# Nanobody designs against 3-methylmercaptopropionyl-CoA ligase

The target is 3-methylmercaptopropionyl-CoA ligase from Alphaproteobacteria, possibly a single domain of it: MYTLVITGGFNVYPKEIEDEIDAIPGVFESAVIGLPHKDFGEGVTAVVVRSKEAGVDEKTILAALDGRLAKFKLPKRVVFVDELPRNTMGKVQKNVLREHFADLYIPSARAS

The starting binder is this nanobody, numbered sequentially along its chain: EVQLVESGGGLVQAGGSLRLSCVASGISLYNSLLAWYRQPPGNERDWVATIWRDRTNYADSVKGRFTVSRDNAKNTLYLQMNSLEPEDTATYYCWDAGRNIWGQGTLVTVSS

Co-folded model of the target and the binder:
């Protein structure tokens, strides 16, 4: 099931992380996904939509989460999109995000 | 109107210390996601530290030497910089990440 992330043998529930990210000033909404990762099986990854005019970046979001979440739950990367993909019922399509970011943890991504 | 004004930069010998100040108006520092960034001459801005409510986080290059603190009564964010190295030479900026508001910057030059 693509709502659960298994990283380094631990179960990680995206909603817990999404709720913490969504509370950060400048975040409109987020989706947490697992992406293929050589060392962990899946890398916990946050896909964030910024609020209009906001400037939040990967470093500041990760810093805000540290100490609120156990280390293994922290996103390894935070990436930004203008909007989350949704089906006609309004549900976020995490499979679309996983496909779009599939190569995130592949070394030497100079072309991306 | 939200404004951030840095001060406290200057010339200092390697091994020395400086304290930078960022005076804020129009915001609550506790409820704002605030960061220090620095821009070395000829380079891009690099993250230095973040403070969000009761949590602080630091770039590895400054951890143990720099400390962020906040004085809510003076509406001022501080960056205490100890054991300065020539590589710390940069213009230092405070940033409200949620509102995407930068200060004007204050120059720190560390001589060997």
């Amino acid at each position: 099931m693509y709502t659960l992330v298994i990283t380094g043998g631990f179960n990680v529930y995206p909603k817990e992380i999404e709720d913490e990210i969504d509370a950060i000033p400048g975040v409109f909404e987020s989706a947490v996904i697992g992406l293929p990762h050589k060392d962990f099986g899946e890398g916990v990854t946050a896909v964030v939509v910024r609020s209009k005019e906001a400037g939040v970046d990967e470093k500041t979001i990760l810093a805000a989460l540290d100490g609120r979440l156990a280390k293994f739950k922290l996103p390894k990367r935070v990436v930004f999109v203008d909007e989350l993909p949704r089906n006609t019922m309004g549900k976020v399509q995490k499979n679309v995000l996983r496909e779009h970011f599939a190569d995130l943890y592949i070394p030497s991504a100079r072309a991306s | 109107e939200v404004q951030l004004v840095e001060s406290g930069g200057g010339l200092v010998q390697a091994g020395g210390s400086l304290r930078l100040s960022c005076v804020a108006s129009g915001i609550s520092l506790y409820n704002s996601l605030l960061a220090w960034y620095r821009q070395p001459p000829g380079n891009e801005r690099d993250w230095v530290a973040t403070i969000w409510r009761d949590r602080t986080n630091y770039a590895d290059s400054v951890k143990g030497r720099f400390t962020v603190s906040r004085d809510n009564a003076k509406n001022t964010l501080y960056l205490q910089m100890n054991s300065l190295e020539p590589e710390d030479t940069a213009t230092y900026y405070c940033w409200d990440a949620g509102r995407n508001i930068w200060g004007q910057g204050t120059l720190v030059t560390v001589s060997s």

All structures and binding effects here are computed predictions, not measurements.

## Trial 1: p.Gly98Asn, p.Asn100Asp

Both replacements are in the binder's CDR3. Gly98 grazes target Pro25, Gly26 and Ala54 to Val56, while Asn100 rests against target Ala54 and Gly55.

Predicted affinity decreases, and the starting sequence remains the working design. The variant has no reliable pose. A new charge beside those small, uncharged residues may be unfavorable, though either replacement could be responsible.

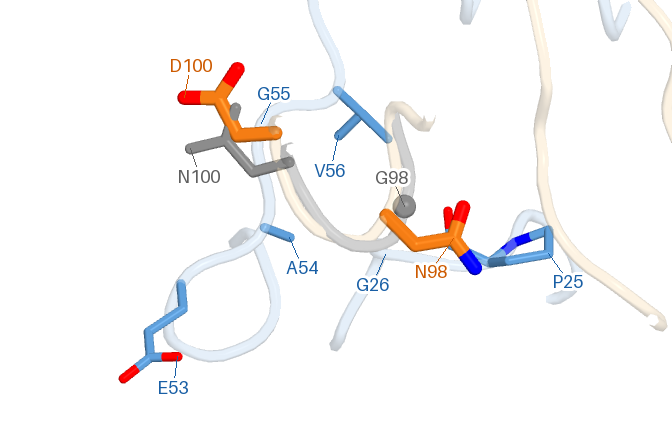
p.Gly98Asn and p.Asn100Asp near target Pro25, Gly26 and Glu53 to Val56, with old side chains gray, new ones orange and target residues blue. These views use one predicted model apiece and draw its polar contacts as dashes; the text follows the consensus of the predictions, so the two can differ.

## Trial 2: p.Leu33Pro, p.Thr50Lys, p.Arg55Ser, p.Ala97Gly

Binder Leu33, in CDR1, skims a largely nonpolar target patch of Ile24, Pro25, Val56, Thr60 and Ala64. In CDR2, Thr50 meets target Ala63, and Arg55 hydrogen-bonds to the target's Gly67 backbone. Ala97, in CDR3, makes backbone hydrogen bonds with target Gly55 and Val56.

The set is predicted to be very damaging, and its placement is uncertain. Proline and glycine may disturb the backbone, and lysine brings charge to a nonpolar contact.

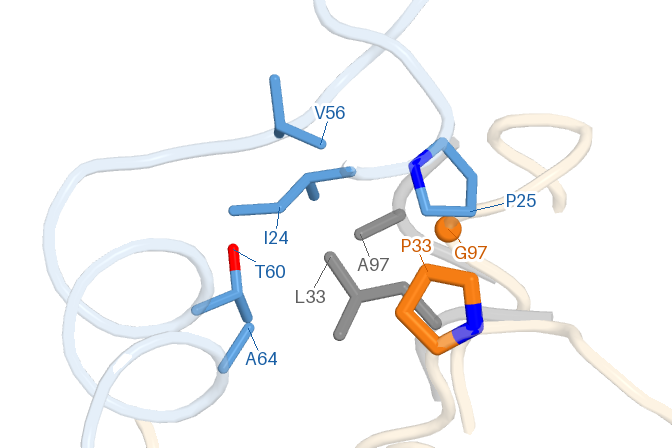
p.Ala97Gly and p.Leu33Pro, overlaid on the earlier pose, with target Ile24, Pro25, Val56, Thr60 and Ala64.

## Trial 3: p.Trp52Glu, p.Asn100Asp

The binder's CDR2 Trp52 lies against target Pro25 and Ala64, and Asn100 against target Ala54 and Gly55.

Predicted affinity is much lower, with no dependable pose. Exchanging a broad aromatic ring for a carboxylate probably sacrifices nonpolar contact, although Asp100 may contribute too.

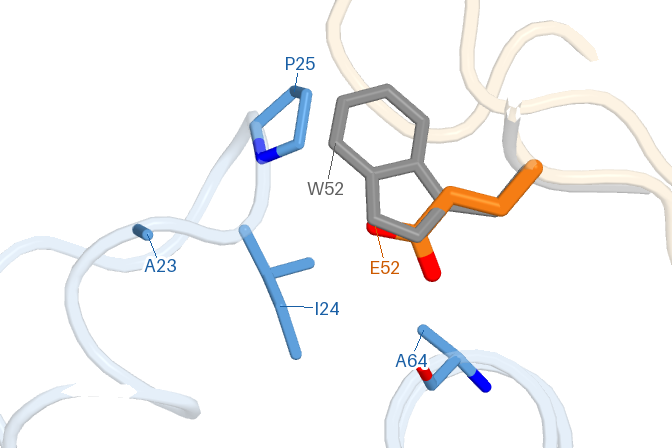
p.Trp52Glu, overlaid on the earlier pose, with target Ala23, Ile24, Pro25 and Ala64.

## Trial 4: p.Tyr30Asp, p.Leu33Ile, p.Arg55Lys, p.Ala97Leu

Binder Tyr30, in CDR1, has no consistent contact. Leu33 brushes the nonpolar patch, Arg55 bonds to target Gly67, and Ala97 lies against target Val56.

This variant is predicted to bind much more weakly, and its contacts cannot be assigned. Leucine may be too bulky at position 97, where the two backbones approach closely.

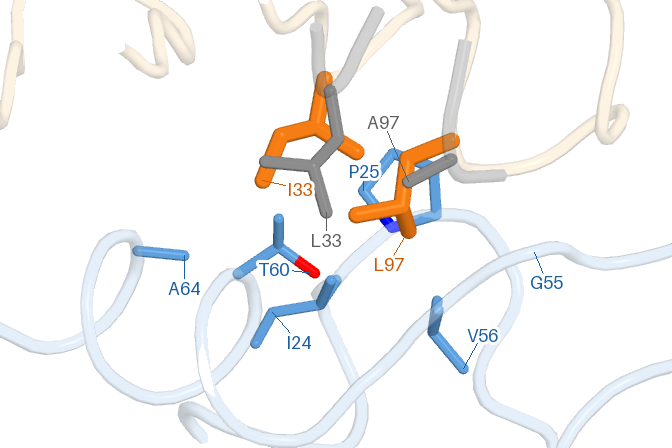
p.Ala97Leu and p.Leu33Ile with target Ile24, Pro25, Gly55, Val56, Thr60 and Ala64.

## Trial 5: p.Trp52Tyr, p.Asn57Val, p.Trp95Lys, p.Ala97Lys

Binder Trp52 covers target Pro25 and Ala64, while CDR2 Asn57 touches target Ala63 and hydrogen-bonds to target Asp66. In CDR3, Trp95 spans target Gly55 to Asp57 and Thr60, and Ala97 pairs with the target backbone.

Predicted affinity decreases sharply, and no clear pose emerges. Two lysines are probably poor substitutes at these close contacts, and valine has no side-chain hydrogen bond to offer.

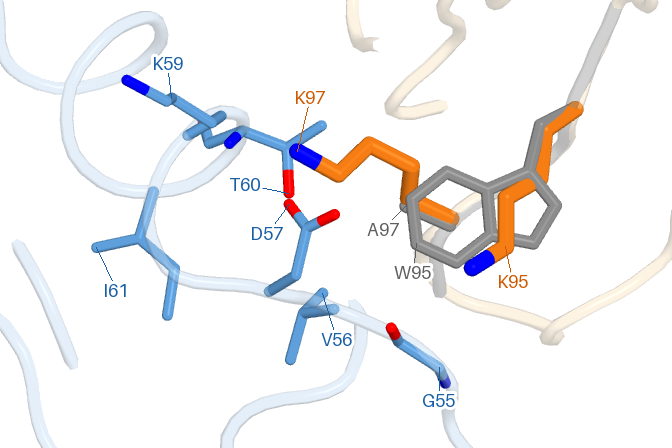
p.Ala97Lys and p.Trp95Lys, overlaid on the earlier pose, with target Gly55 to Asp57 and Lys59 to Ile61.

## Trial 6: p.Asn31Leu, p.Gly98Ile

Binder Asn31, in CDR1, and Gly98 both make light contact with target Pro25, and Gly98 also grazes the target loop around Gly55.

The pair is predicted to be strongly damaging and leaves the pose unresolved. Branched isoleucine may restrict a loop shape that glycine permits, but its effect is not isolated.

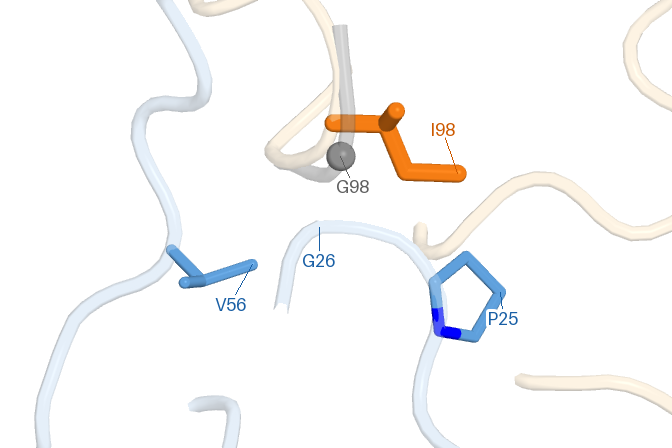
p.Gly98Ile with target Pro25, Gly26 and Val56.

## Trial 7: p.Leu33Phe, p.Thr50Asn, p.Arg55Tyr, p.Arg99Met

Binder Leu33 skims the nonpolar patch, Thr50 contacts target Ala63, and Arg55 bonds to target Gly67. Arg99, in CDR3, only just reaches target Glu53.

Predicted affinity is far lower. With no trustworthy pose the cause is unclear, though the amide of Asn50 may be a poor partner for an alanine methyl group.

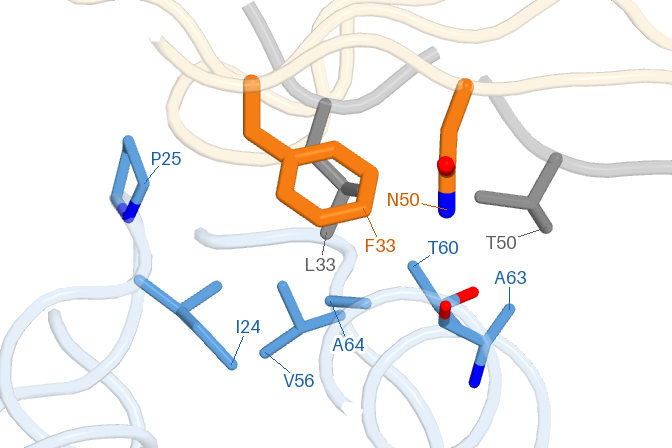
p.Leu33Phe and p.Thr50Asn with target Ile24, Pro25, Val56, Thr60, Ala63 and Ala64.

## Trial 8: p.Leu33Tyr, p.Trp52His, p.Asn57Val, p.Gly98Lys

Binder Leu33 and Gly98 lightly touch target Pro25 and Val56. Trp52 rests on target Pro25 and Ala64, and Asn57 bonds to target Asp66.

The variant is predicted to bind far more weakly and has no settled position. Histidine offers less nonpolar surface than tryptophan, and valine cannot keep the Asp66 bond, so both may contribute.

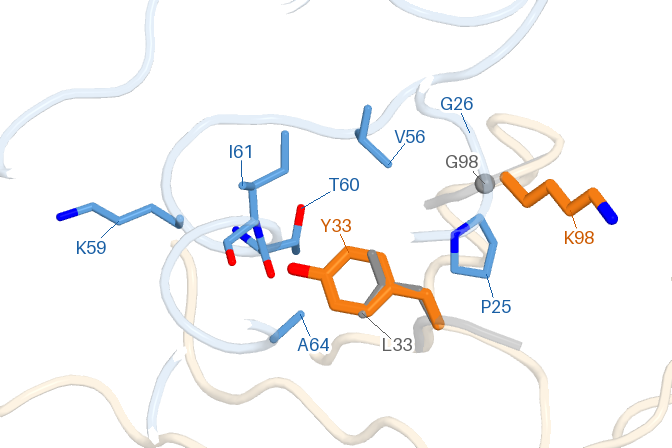
p.Leu33Tyr and p.Gly98Lys, overlaid on the earlier pose, with target Pro25, Gly26, Val56, Thr60 and Ala64.

## Trial 9: p.Leu33Phe, p.Asn57His, p.Ala97Tyr, p.Arg99His

Binder Leu33 grazes the nonpolar patch and Arg99 grazes target Glu53. Asn57 bonds to target Asp66, and Ala97 to the target's Gly55 and Val56 backbone.

Predicted affinity decreases greatly, without a credible pose. A tyrosine ring at position 97 could push the paired backbones apart, masking any benefit elsewhere.

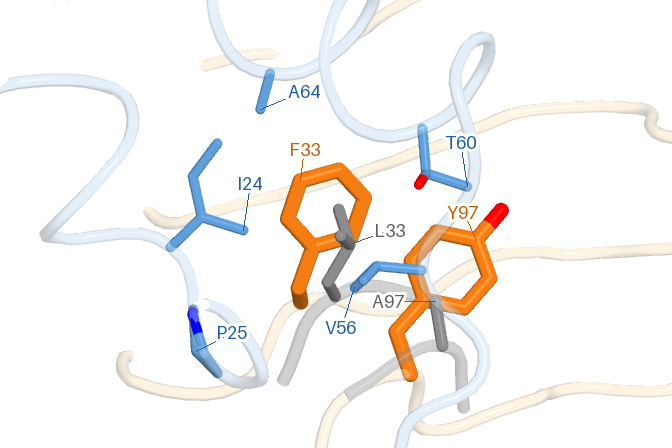
p.Leu33Phe and p.Ala97Tyr with target Ile24, Pro25, Val56, Thr60 and Ala64.

## Trial 10: p.Thr50Ile, p.Gly98Arg, p.Arg99Glu, p.Asn100Ser

Binder Thr50 touches target Ala63. In CDR3, Gly98 skims target Pro25 and Gly26, Arg99 skims target Glu53, and Asn100 meets target Ala54 and Gly55.

Predicted affinity is lower, and the pose is uncertain. Glu99 might be repelled by target Glu53, but no modelled contact confirms this.

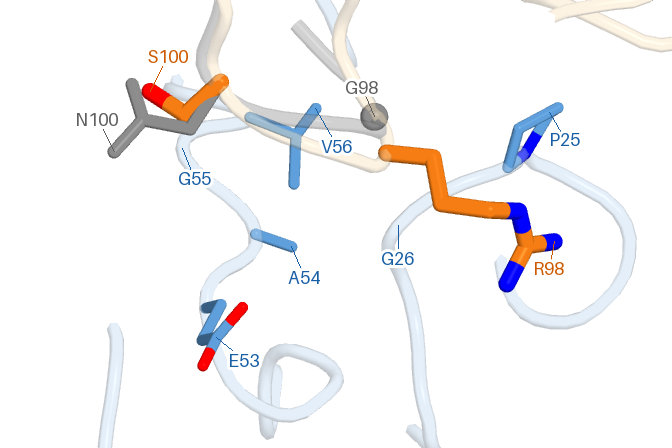
p.Gly98Arg and p.Asn100Ser with target Pro25, Gly26 and Glu53 to Val56.

## Trial 11: p.Leu33Asn, p.Gly98Val

Binder Leu33 and Gly98 both sit within light reach of target Pro25 and Val56.

These replacements are predicted to be highly damaging, and the binder cannot be placed reliably. Asparagine probably suits the nonpolar patch poorly, and valine branches near the backbone, as isoleucine does in trial 6.

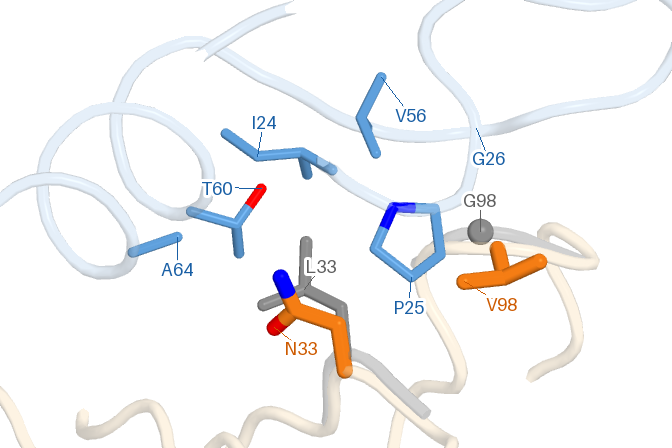
p.Leu33Asn and p.Gly98Val, overlaid on the earlier pose, with target Ile24 to Gly26, Val56, Thr60 and Ala64.

## Trial 12: p.Leu33Phe, p.Thr50Val, p.Arg55Lys, p.Gly98Glu

Binder Leu33 only brushes the nonpolar patch, and Gly98 brushes target Pro25 and Gly26. Thr50 contacts target Ala63. Arg55 bonds to target Gly67 but lies near the like charge of target Arg68.

Predicted affinity increases, and all four replacements enter the working design. Phe33 now sits firmly against all five residues of the patch, and Glu98 against target Pro25 and Gly26. Val50 keeps the Ala63 contact, while Lys55 leaves Gly67 to lie along Arg68. Binder Asn57 trades its Asp66 bond for one to the Ala63 backbone, Trp52 loses Ala64, and Asn100 loses Ala54.

Fuller coverage of the target around Pro25 is a plausible reason. No single replacement can take the credit, since Phe33 also appears in trials 7 and 9, and Lys55 in trial 4.

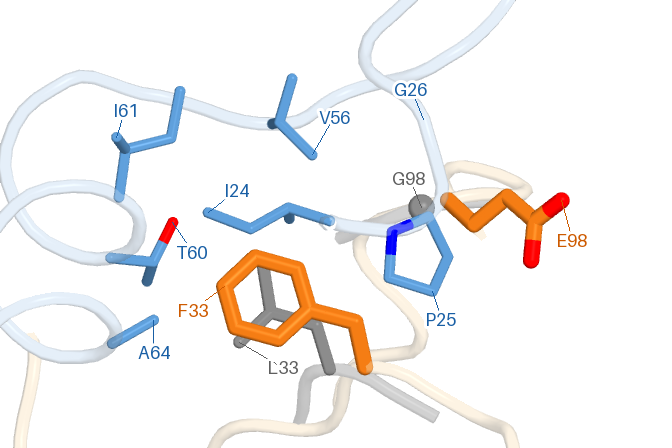
p.Leu33Phe and p.Gly98Glu with target Ile24 to Gly26, Val56, Thr60, Ile61 and Ala64.

## Trial 13: p.Ser32Lys, p.Tyr58Asp

Neither binder residue, Ser32 in CDR1 or Tyr58 in CDR2, touches the target consistently.

The pair is predicted to be strongly advantageous, and both replacements join the working design. Lys32 just reaches target Pro25, Asp58 makes no lasting contact, and binder Trp52 gains target Ala23. Meanwhile, the binder's framework Tyr37 loses a hydrogen bond to target Asp57, Asn57 stops resting against Ala63, and Ala97 loses its backbone bond to Val56.

These contacts do not explain so large a gain. An indirect effect on loop shape or binder orientation is possible.

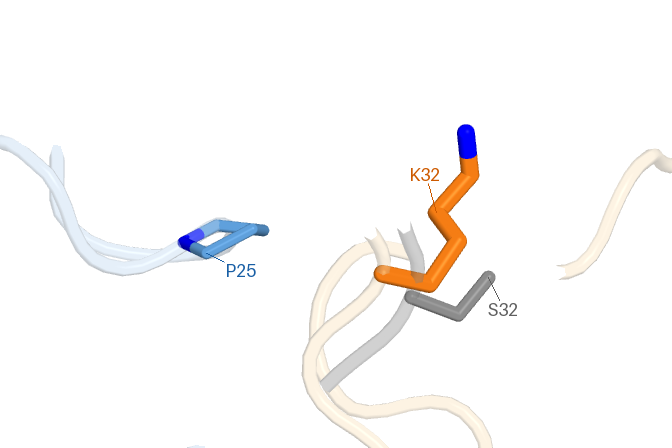
p.Ser32Lys with target Pro25.

## Trial 14: p.Val50Ala, p.Asp54Trp, p.Trp95Leu, p.Glu98Asp

In the working design, CDR2 Asp54 forms a salt bridge with target Arg68. Binder Val50 contacts target Ala63, Trp95 covers target Gly55, Val56 and Thr60, and Glu98 meets target Pro25 and Gly26.

Predicted affinity is much lower, and no convincing pose is found. Shrinking three contacting side chains while removing the salt-bridge charge probably leaves too little to hold the binder.

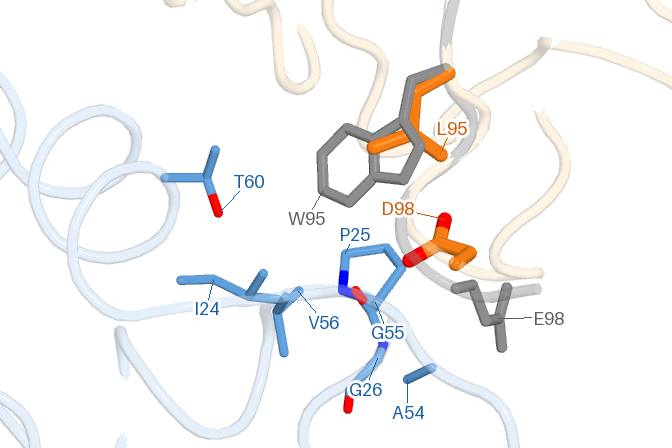
p.Glu98Asp and p.Trp95Leu, overlaid on the earlier pose, with target Ile24 to Gly26, Ala54 to Val56 and Thr60.

## Trial 15: p.Asp54Gln, p.Trp95Leu

Binder Asp54 pairs with target Arg68, and the Trp95 ring lies across target Gly55, Val56 and Thr60.

This variant is predicted to bind much more weakly. Neutral Gln54 has no stable contact and Leu95 merely grazes Gly55, although binder Tyr37 regains its bond to target Asp57. The lost salt bridge and lost aromatic surface are both likely causes, and their shares cannot be separated.

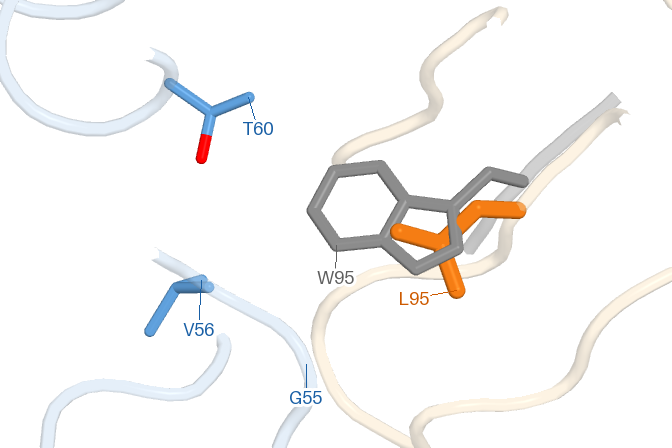
p.Trp95Leu with target Gly55, Val56 and Thr60.

## Trial 16: p.Val50Thr, p.Glu98Asn

Binder Val50, which returns here to its starting identity, rests on target Ala63. Glu98 rests on target Pro25 and Gly26.

Predicted affinity decreases steeply, and the pose becomes unreliable. Threonine puts a hydroxyl in place of a methyl group, and asparagine is shorter than glutamate and uncharged. At least one of these modest differences appears to matter greatly.

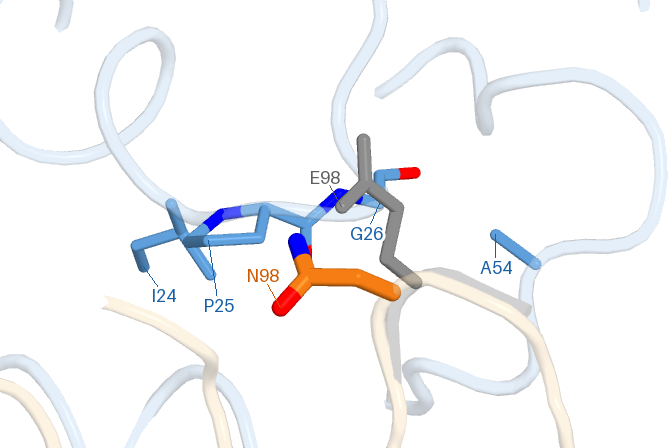
p.Glu98Asn, overlaid on the earlier pose, with target Ile24 to Gly26 and Ala54.

## Trial 17: p.Asn31Pro, p.Val50Ala, p.Arg53Ser, p.Trp95Ser

Binder Asn31 skims target Pro25, Val50 meets target Ala63, and Trp95 covers target Gly55, Val56 and Thr60. Arg53, in CDR2, sits near the like charge of target Arg68.

The combination is predicted to be severely damaging, with no well-defined pose. Any relief of repulsion is probably outweighed by lost nonpolar surface or by proline's constraint on CDR1.

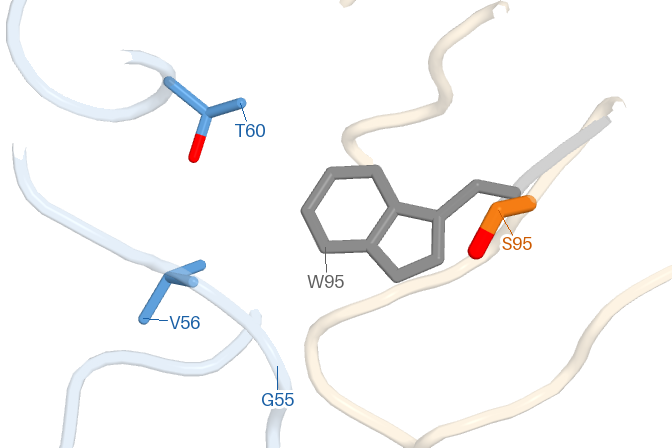
p.Trp95Ser, overlaid on the earlier pose, with target Gly55, Val56 and Thr60.

## Trial 18: p.Lys32Ile, p.Trp52Tyr, p.Ala97Tyr, p.Arg99Lys

Binder Lys32 and Arg99 lightly touch target Pro25 and Glu53, respectively. Trp52 covers target Ala23 to Pro25, and Ala97 bonds to the target's Gly55 backbone.

Predicted affinity is far lower, and the new contacts are undetermined. Crowding by Tyr97 would fit trial 9, though the smaller ring at 52 or the loss of Lys32 could also matter.

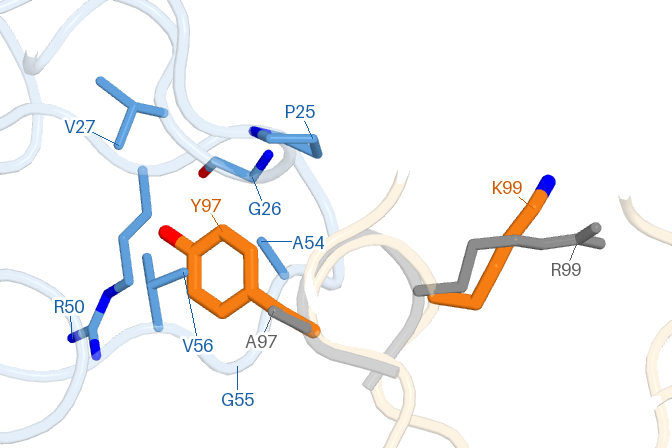
p.Ala97Tyr and p.Arg99Lys, overlaid on the earlier pose, with target Pro25 to Val27, Arg50 and Ala54 to Val56.

## Trial 19: p.Asp54Gly, p.Ala97Val, p.Glu98Asp, p.Arg99Lys

Binder Asp54 bridges to target Arg68, and Ala97 bonds to target Gly55. Glu98 contacts target Pro25 and Gly26, and Arg99 grazes target Glu53.

The variant is predicted to bind far more weakly. Gly54 and Lys99 make no steady contact, Asp98 keeps only Pro25, and binder Phe33 loses target Val56. Val97 retains the backbone bond and adds contact with target Val56 and Thr60. Binder Tyr37 and Trp95 gain contacts with target Asp57, and the Trp52 backbone bonds to Arg68.

These gains apparently do not offset the missing salt bridge and thinner coverage at positions 33 and 98.

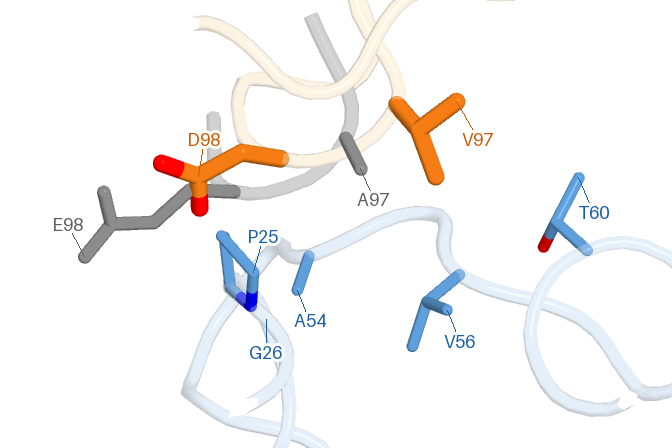
p.Ala97Val and p.Glu98Asp with target Pro25, Gly26, Ala54, Val56 and Thr60.

## The resulting design

The best design is that of trial 13, carrying p.Ser32Lys, p.Leu33Phe, p.Thr50Val, p.Arg55Lys, p.Tyr58Asp and p.Gly98Glu. Its predicted affinity is far higher than the starting binder's, and its interface is modelled with moderate confidence.

Its sequence is: EVQLVESGGGLVQAGGSLRLSCVASGISLYNKFLAWYRQPPGNERDWVAVIWRDKTNDADSVKGRFTVSRDNAKNTLYLQMNSLEPEDTATYYCWDAERNIWGQGTLVTVSS

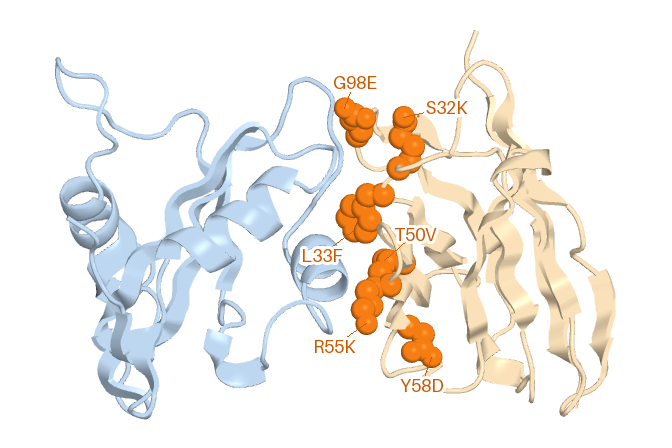
The whole final complex, with the target pale blue, the binder pale orange and side chains that differ from the start as orange spheres.

## What this target wants from a binder

The predictions favor broad aromatic coverage of the target's loops and adjoining helix. Binder Phe33 covers Ile24, Pro25, Val56, Thr60 and Ala64, Trp52 covers Ala23 to Pro25, and Trp95 covers Gly55, Val56 and Thr60. Nonpolar Val50 suits target Ala63, and framework Trp47 and Tyr37 add contact along that helix.

The favored polar contacts are salt bridges from binder Asp54 to target Arg68 and from framework Asp46 to target Lys59, plus hydrogen bonds from binder Asn57 and Ala97 to the target backbone at Ala63 and Gly55. In CDR3, the predictions favor a small residue at 97, glutamate at 98 to reach target Pro25 and Gly26, and Asn100 beside target Ala54 and Gly55. Binder Lys32 and Asp58 are favored as a pair, for unclear reasons.

The predictions argue against shrinking Trp52 or Trp95, removing the charge at 54, enlarging Ala97, or shortening Glu98. Every trial combines replacements, so these preferences are inferences rather than isolated effects.